# Designing a nanobody against a DinB family protein

The target is a bacterial DinB family protein.

Target sequence: MGISASTRTRLATQLDALAVILDGGNAGLAEIRPADGGWSAKENVAHLARHAHVFLERLERLLREERPNLGTYHPEQDPEWPSWRSLSLDEALRRLRSARARLIARVDTLSDEQARRVGIHPVLGEMNVGRWLEFFLLHEAHHLYFTMRRLGQARQSPR

Starting nanobody, numbered sequentially rather than by an antibody scheme: QVQLQESGGGLVQPGGSLRLSCAASGSISNLVVRGWYRQAPGKQREQVATIFVFGSPNYADSVKGRFTISRDNAKNTVYLQMNSLKPEDTAVYYCNALSFGEGADELPSWGQGTQVTVSS

In silico complex, binder last:
Amino acid sequence: MGISASTRTRLATQLDALAVILDGGNAGLAEIRPADGGWSAKENVAHLARHAHVFLERLERLLREERPNLGTYHPEQDPEWPSWRSLSLDEALRRLRSARARLIARVDTLSDEQARRVGIHPVLGEMNVGRWLEFFLLHEAHHLYFTMRRLGQARQSPR
Amino acid sequence: QVQLQESGGGLVQPGGSLRLSCAASGSISNLVVRGWYRQAPGKQREQVATIFVFGSPNYADSVKGRFTISRDNAKNTVYLQMNSLKPEDTAVYYCNALSFGEGADELPSWGQGTQVTVSS
Repeated sequence: MGISASTRTRLATQLDALAVILDGGNAGLAEIRPADGGWSAKENVAHLARHAHVFLERLERLLREERPNLGTYHPEQDPEWPSWRSLSLDEALRRLRSARARLIARVDTLSDEQARRVGIHPVLGEMNVGRWLEFFLLHEAHHLYFTMRRLGQARQSPR
Repeated sequence: QVQLQESGGGLVQPGGSLRLSCAASGSISNLVVRGWYRQAPGKQREQVATIFVFGSPNYADSVKGRFTISRDNAKNTVYLQMNSLKPEDTAVYYCNALSFGEGADELPSWGQGTQVTVSS
């Protein structure tokens, strides 16, 4: 059971939404944190960049280890998160795009046997590589929505 | 955050049926996955069924064809319909959920569990 065409298409195109989301020279607005203590739009992009690197490591463990327990990922417990959180928008975008290119290249070389390998998420249970990619894409889509939402809040007199 | 409450457990004879319910309350708008796990005495907790917010269910091989997970989004409730029950299905059944949030990303929630006993 290889990686589906739908999954591959979304890997190749889902980040195109950022061009639309970030349109209009909004770099200054991207740094604005909401009054409720959530993240700025830039921090959501930085999180996506960091999460993509975490996922690349999860993928390498899926391919190397037998049924690894890949744990959960919590940004506030990640010792690397503070350095990623402080990136400029441009640097966060550059790292995100670089990690995406690496992920696409790795997925393009997967054999059907490799795609059947499984890893354990403590909540989602046992998932093969294809389902791990779907989880990754769902998580990314969620934070793309947060990015858009935080820019909208910043335009409406942000706190 | 998210609170989960199971109900519907009990004692049933082999071949019988039960329907478990798991109601979610609290910060439920970010829930992306719901599921059922079980733990028999002396054994590790094992996955029974999961459902993404918009995907097909996934089942453990030992329950395929006998158990069905479903959801009622209006009530924020998932169900586990358990048919053709066997003594080896005896366990505490836990529902769980996963949410996405900025600082609370991949945050799990678990219910307290409900006992299912299949015995003659």

Every structure and outcome here is a computed prediction, and nothing rests on measured binding.

## CDR1 and CDR3 near target Leu124

Is binding gained or reduced with V33A?

Prediction: Gained. In CDR1, Val33 rests against target Leu124, which alanine scarcely reaches. The smaller side chain may let its neighbours settle better, though the contacts alone do not explain the gain. This mutant becomes the incumbent, the design on which further changes are made.

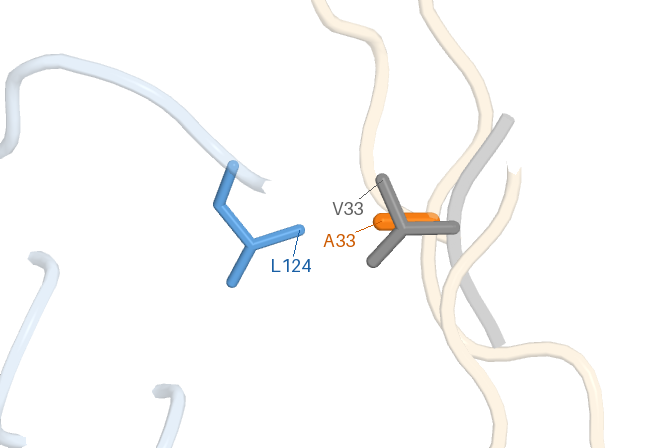
V33A beside target Leu124, with the old side chain gray, the new one orange and target residues blue. These views use one predicted model apiece and draw its polar contacts as dashes; the description keeps to bonds found in a majority of the models.

Might the L98N mutant be expected to bind more poorly?

Prediction: Yes, far more poorly. Leu98 in CDR3 lies against a largely nonpolar target patch of His121, Val123, Leu124 and Phe135. Asparagine keeps only Val123, and binder Glu102 also loses its packing against target Trp39 and Asn44. A polar amide is probably ill suited to covering this patch. Leu98 stays.

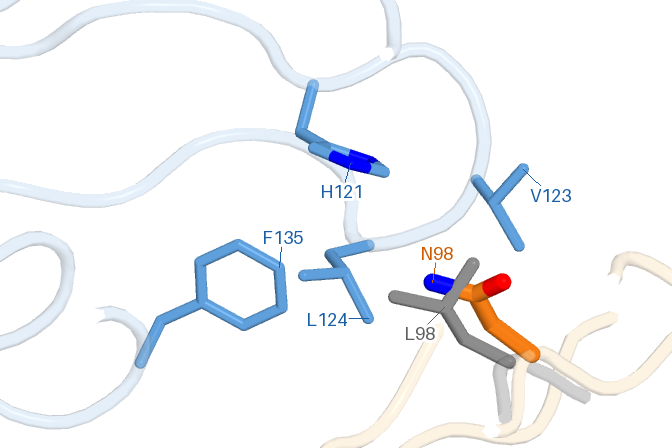
L98N with target His121, Val123, Leu124 and Phe135.

## The middle of CDR3

Can you tell me whether F100L, G103P and A104V together improve or worsen binding?

Prediction: They improve it. Leu100 keeps the phenylalanine's contacts with target Phe135, His139 and His142 but gives up Leu138. Pro103 settles against target Trp39, which glycine only grazed, while Val104 has no consistent partner. Binder Asp105 loses packing against target His47 and His139. Proline may stiffen the loop helpfully, but no single change can take the credit. All three enter the incumbent.

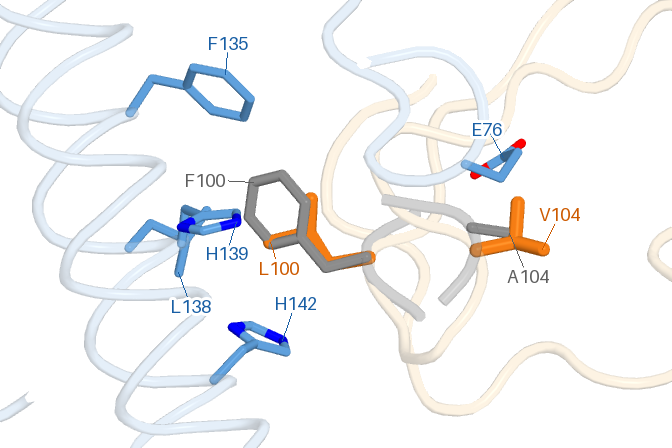
F100L and A104V with target Glu76, Phe135, Leu138, His139 and His142.

## CDR2 and the neighbouring loops

Does N58M compromise recognition of the target?

Prediction: No, recognition is essentially unaffected. Asn58 in CDR2 hydrogen-bonds to the backbone of target Glu126. Methionine instead leans on target Met127 and Arg131, while binder Thr50 stops packing against target Leu124. The gains and losses seem to cancel, and Asn58 stays.

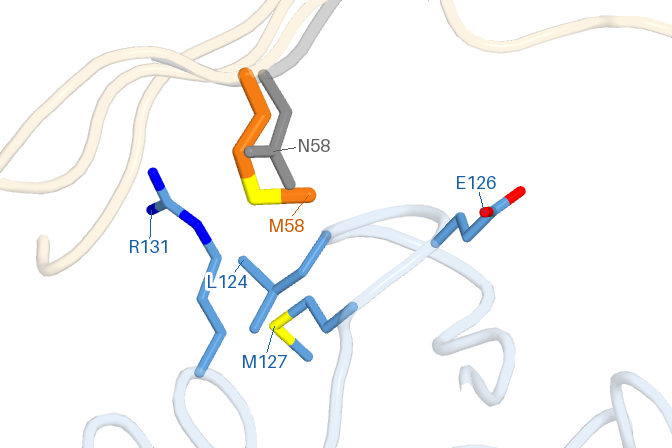
N58M with target Leu124, Glu126, Met127 and Arg131.

Weaker or stronger: the binder with F52Y, L98F and D105N?

Prediction: Weaker. Tyr52 in CDR2 and Phe98 in CDR3 keep their predecessors' partners, and the tyrosine adds a hydrogen bond to the backbone of target Leu124, although binder Gln47 loses its own. Asn105 still bonds to target His47, His139 and His143, but lacks the aspartate's charge and its backbone bond to His74. Lost charge or crowding near Leu124 could be responsible; this mutant cannot separate them. None of the changes is kept.

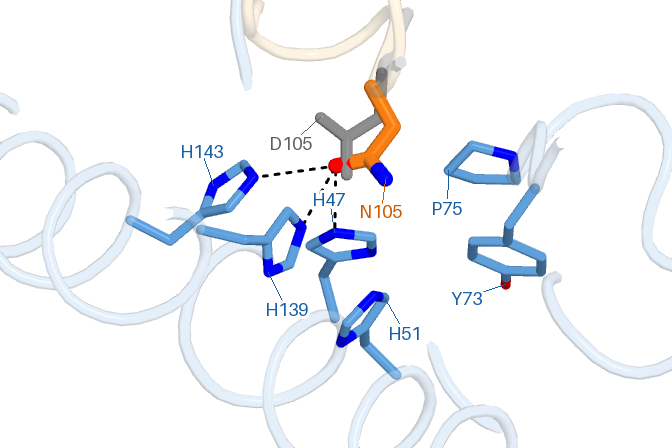
D105N with target His47, His51, Tyr73, Pro75, His139 and His143.

True or false: the P57T mutant would outperform the incumbent in binding the target.

Prediction: False, the two would roughly tie. Either residue at this CDR2 position only brushes target Arg131. Binder Ser56 loses its backbone hydrogen bond to that arginine, apparently at little cost. Pro57 remains.

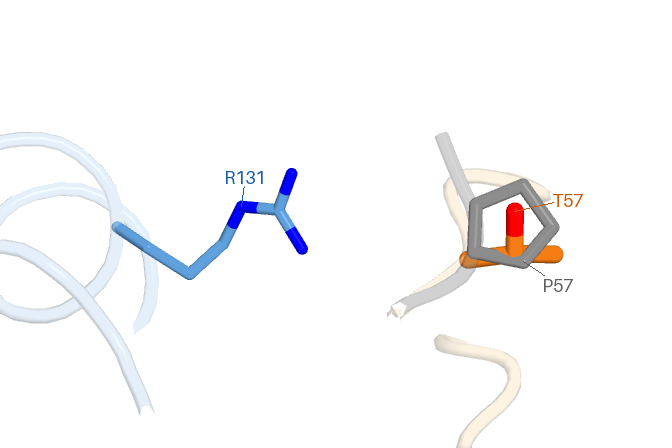
P57T beside target Arg131.

Is binding gained or reduced with A33R, F52S and P103A?

Prediction: Greatly reduced. The mutant cannot be placed reliably on the target, so we must reason from the old contacts. Arginine may crowd the space near target Leu124; serine removes a ring that lay against target Leu124, Met127 and Arg131; alanine replaces the proline resting on target Trp39. Any of these could contribute, and the incumbent stands.

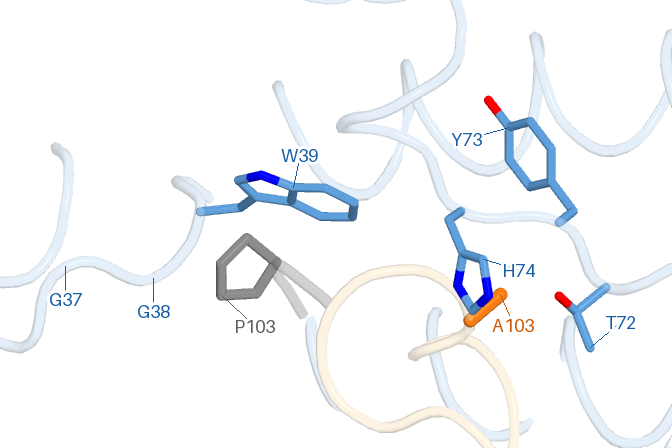
P103A overlaid on the earlier design's pose, with target Gly37, Gly38, Trp39, Thr72, Tyr73 and His74.

## The flanks of CDR3

Might the P108F mutant be expected to bind more poorly?

Prediction: Yes, poorer binding is expected. Pro108 touches target Val123, and phenylalanine reaches Thr72 and Pro122 as well. However, hydrogen bonds disappear between binder Asp105 and target His74, and between binder Glu106 and target Tyr73. The bulky ring may shift CDR3, so that added packing costs bonds elsewhere. Pro108 stays.

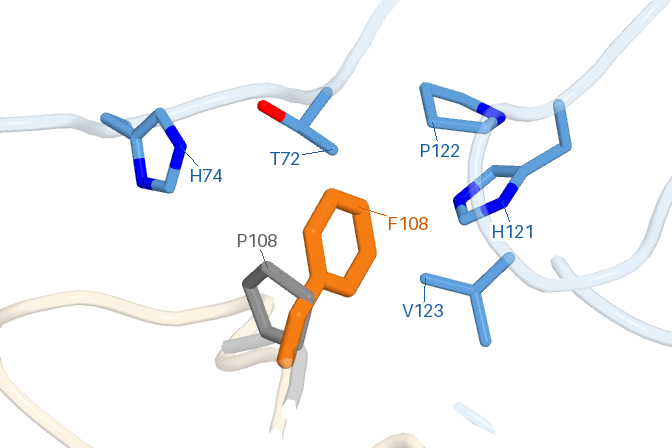
P108F with target Thr72, His74, His121, Pro122 and Val123.

Can you tell me whether L100V improves or worsens binding?

Prediction: It improves it. Valine keeps target His139 and His142, leaves Phe135, and picks up His143 and Phe146. Binder Phe52 also gains contact with target Glu134, and binder Asp105 regains packing against target His47. The shorter, beta-branched side chain probably fits this face of the helix better. Val100 joins the incumbent.

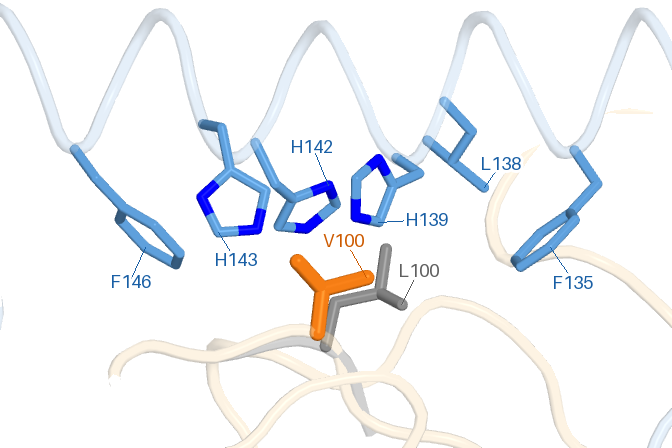
L100V with target Phe135, Leu138, His139, His142, His143 and Phe146.

## Along CDR1 and CDR2

Does L31I compromise recognition of the target?

Prediction: No, recognition is about the same. Leucine and isoleucine at this CDR1 position both make only glancing contact with target His142, so moving the branch probably matters little. Leu31 is retained.

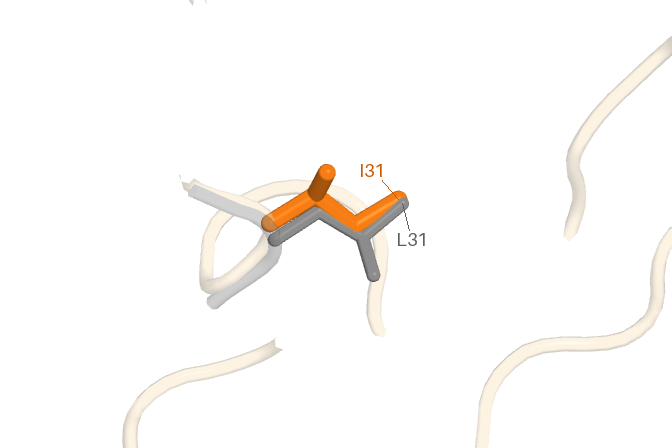
L31I, with no target residue near enough to draw.

Weaker or stronger: the binder with S56N?

Prediction: Neither. This CDR2 residue hydrogen-bonds to target Arg131 through its backbone, which asparagine does just as serine did. That likely explains the tie, and Ser56 stays.

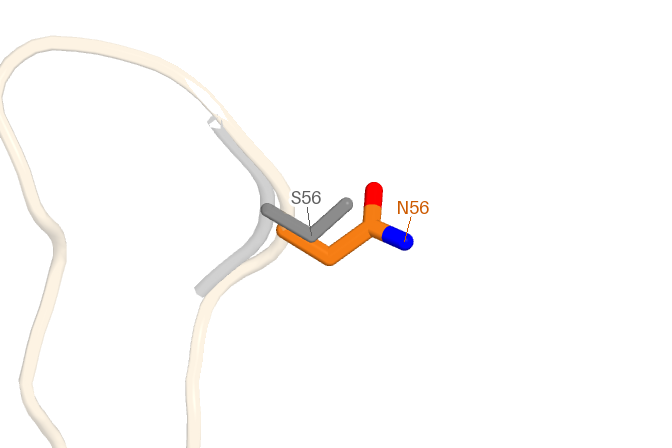
S56N, with no target residue within drawing range.

## Polar residues of CDR1 and CDR3

True or false: the mutant with N30Q, N96D and D105Y would bind better than the incumbent.

Prediction: False, it would fall far short. No trustworthy bound arrangement emerges. In the incumbent, Asn30 touches target Phe146, Asn96 bonds to the backbone of target Val123, and Asp105 bonds to target His47, His139 and His143. Tyrosine may be too large for that histidine cluster, and Asp96 lacks a side-chain hydrogen-bond donor, but the blame cannot be assigned to one change. All three are dropped.

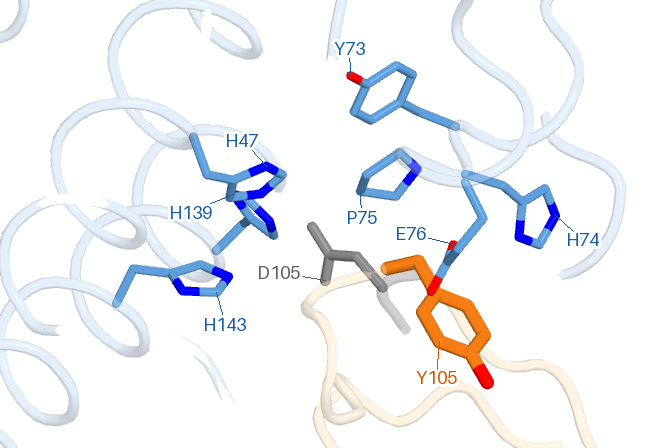
D105Y with target His47, Tyr73, His74, Pro75, Glu76, His139 and His143.

Is binding gained or reduced with E106R?

Prediction: Sharply reduced. Glu106 in CDR3 forms a salt bridge with target Arg58 and hydrogen bonds to His121 and the Tyr73 backbone. Arginine loses these, though it finds target His51 and His139, and binder Leu98 loses contact with target His121. Reversing the charge near Arg58 probably costs far more than the new contacts return. Glu106 stays.

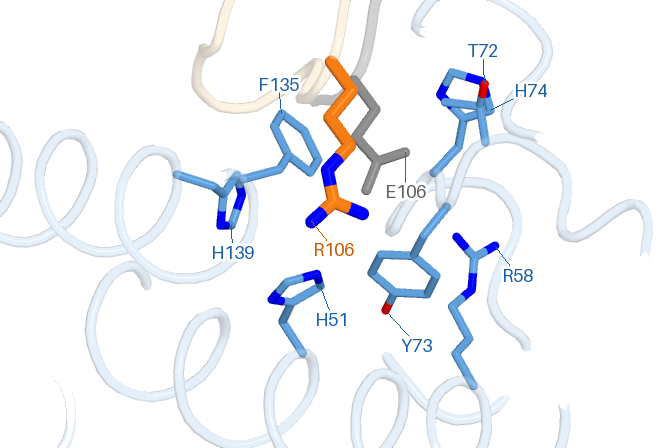
E106R with target His51, Arg58, Thr72, Tyr73, His74, Phe135 and His139.

## Near target His142 and Glu76

Might the S29T mutant be expected to bind more poorly?

Prediction: No, binding should be similar. Serine and threonine at this CDR1 position both hardly reach target His142, so the extra methyl group seems to have little to do. Ser29 remains.

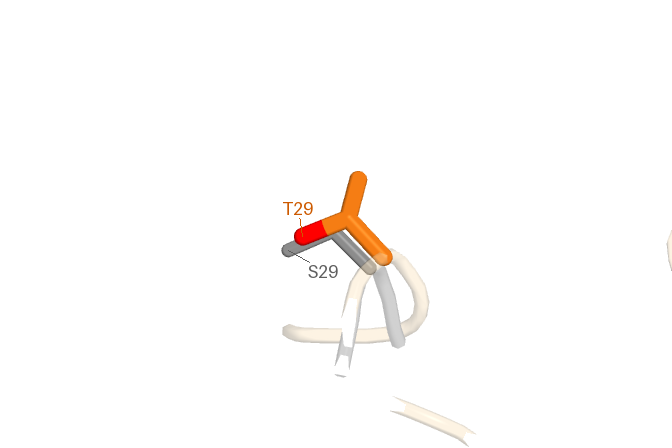
S29T, with no target residue close enough to show.

Can you tell me whether V104Y improves or worsens binding?

Prediction: Neither; it looks neutral. Val104 in CDR3 skims target Glu76, whereas tyrosine lies against it and adds a backbone hydrogen bond to target His74. The contacts do not explain why these additions bring no benefit. Val104 stays.

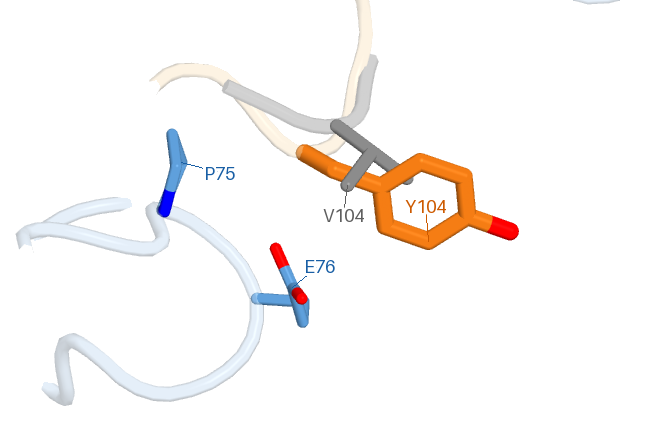
V104Y with target Pro75 and Glu76.

## The whole interface

The best design overall carries V33A, F100V (by way of leucine), G103P and A104V. It is predicted to bind far better than the starting nanobody, and its interface is modelled with confidence.

Final sequence: QVQLQESGGGLVQPGGSLRLSCAASGSISNLVARGWYRQAPGKQREQVATIFVFGSPNYADSVKGRFTISRDNAKNTVYLQMNSLKPEDTAVYYCNALSVGEPVDELPSWGQGTQVTVSS

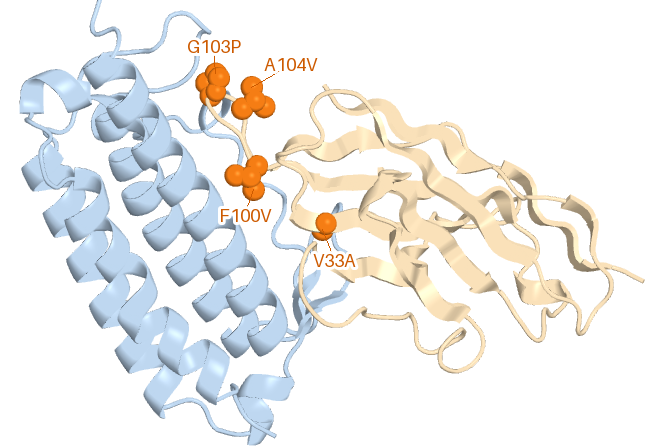
The final complex, with the target pale blue, the binder pale orange and side chains that differ from the start as orange spheres.

What does this target want from a binder? The predictions favor an acidic CDR3, with Glu106 facing target Arg58, Asp105 among target His47, His139 and His143, and Glu102 paired with target Arg150. Of these, only Glu106 is tested on its own. They also favor nonpolar side chains of modest size: Leu98 on the target patch around Val123 and Leu124, Val100 against the target helix from His139 to Phe146, Pro108 on target Val123, and a small Ala33.

Binder Pro103 on target Trp39 and the aromatic Phe52 near target Leu124 look useful, although the evidence comes from combined changes. Binder Tyr37, Gln47 and Asn96 supply hydrogen bonds to the backbone of the target loop around Val123 and Leu124.

The predictions disfavor a positive charge at binder position 106, a polar amide at 98 and a bulky ring at 108, and suggest caution about replacing Asp105. The single changes tried at 29, 31, 56, 57, 58 and 104 make little difference. Preserving the polar bonds and close fit of CDR3 appears to matter more than adding contacts.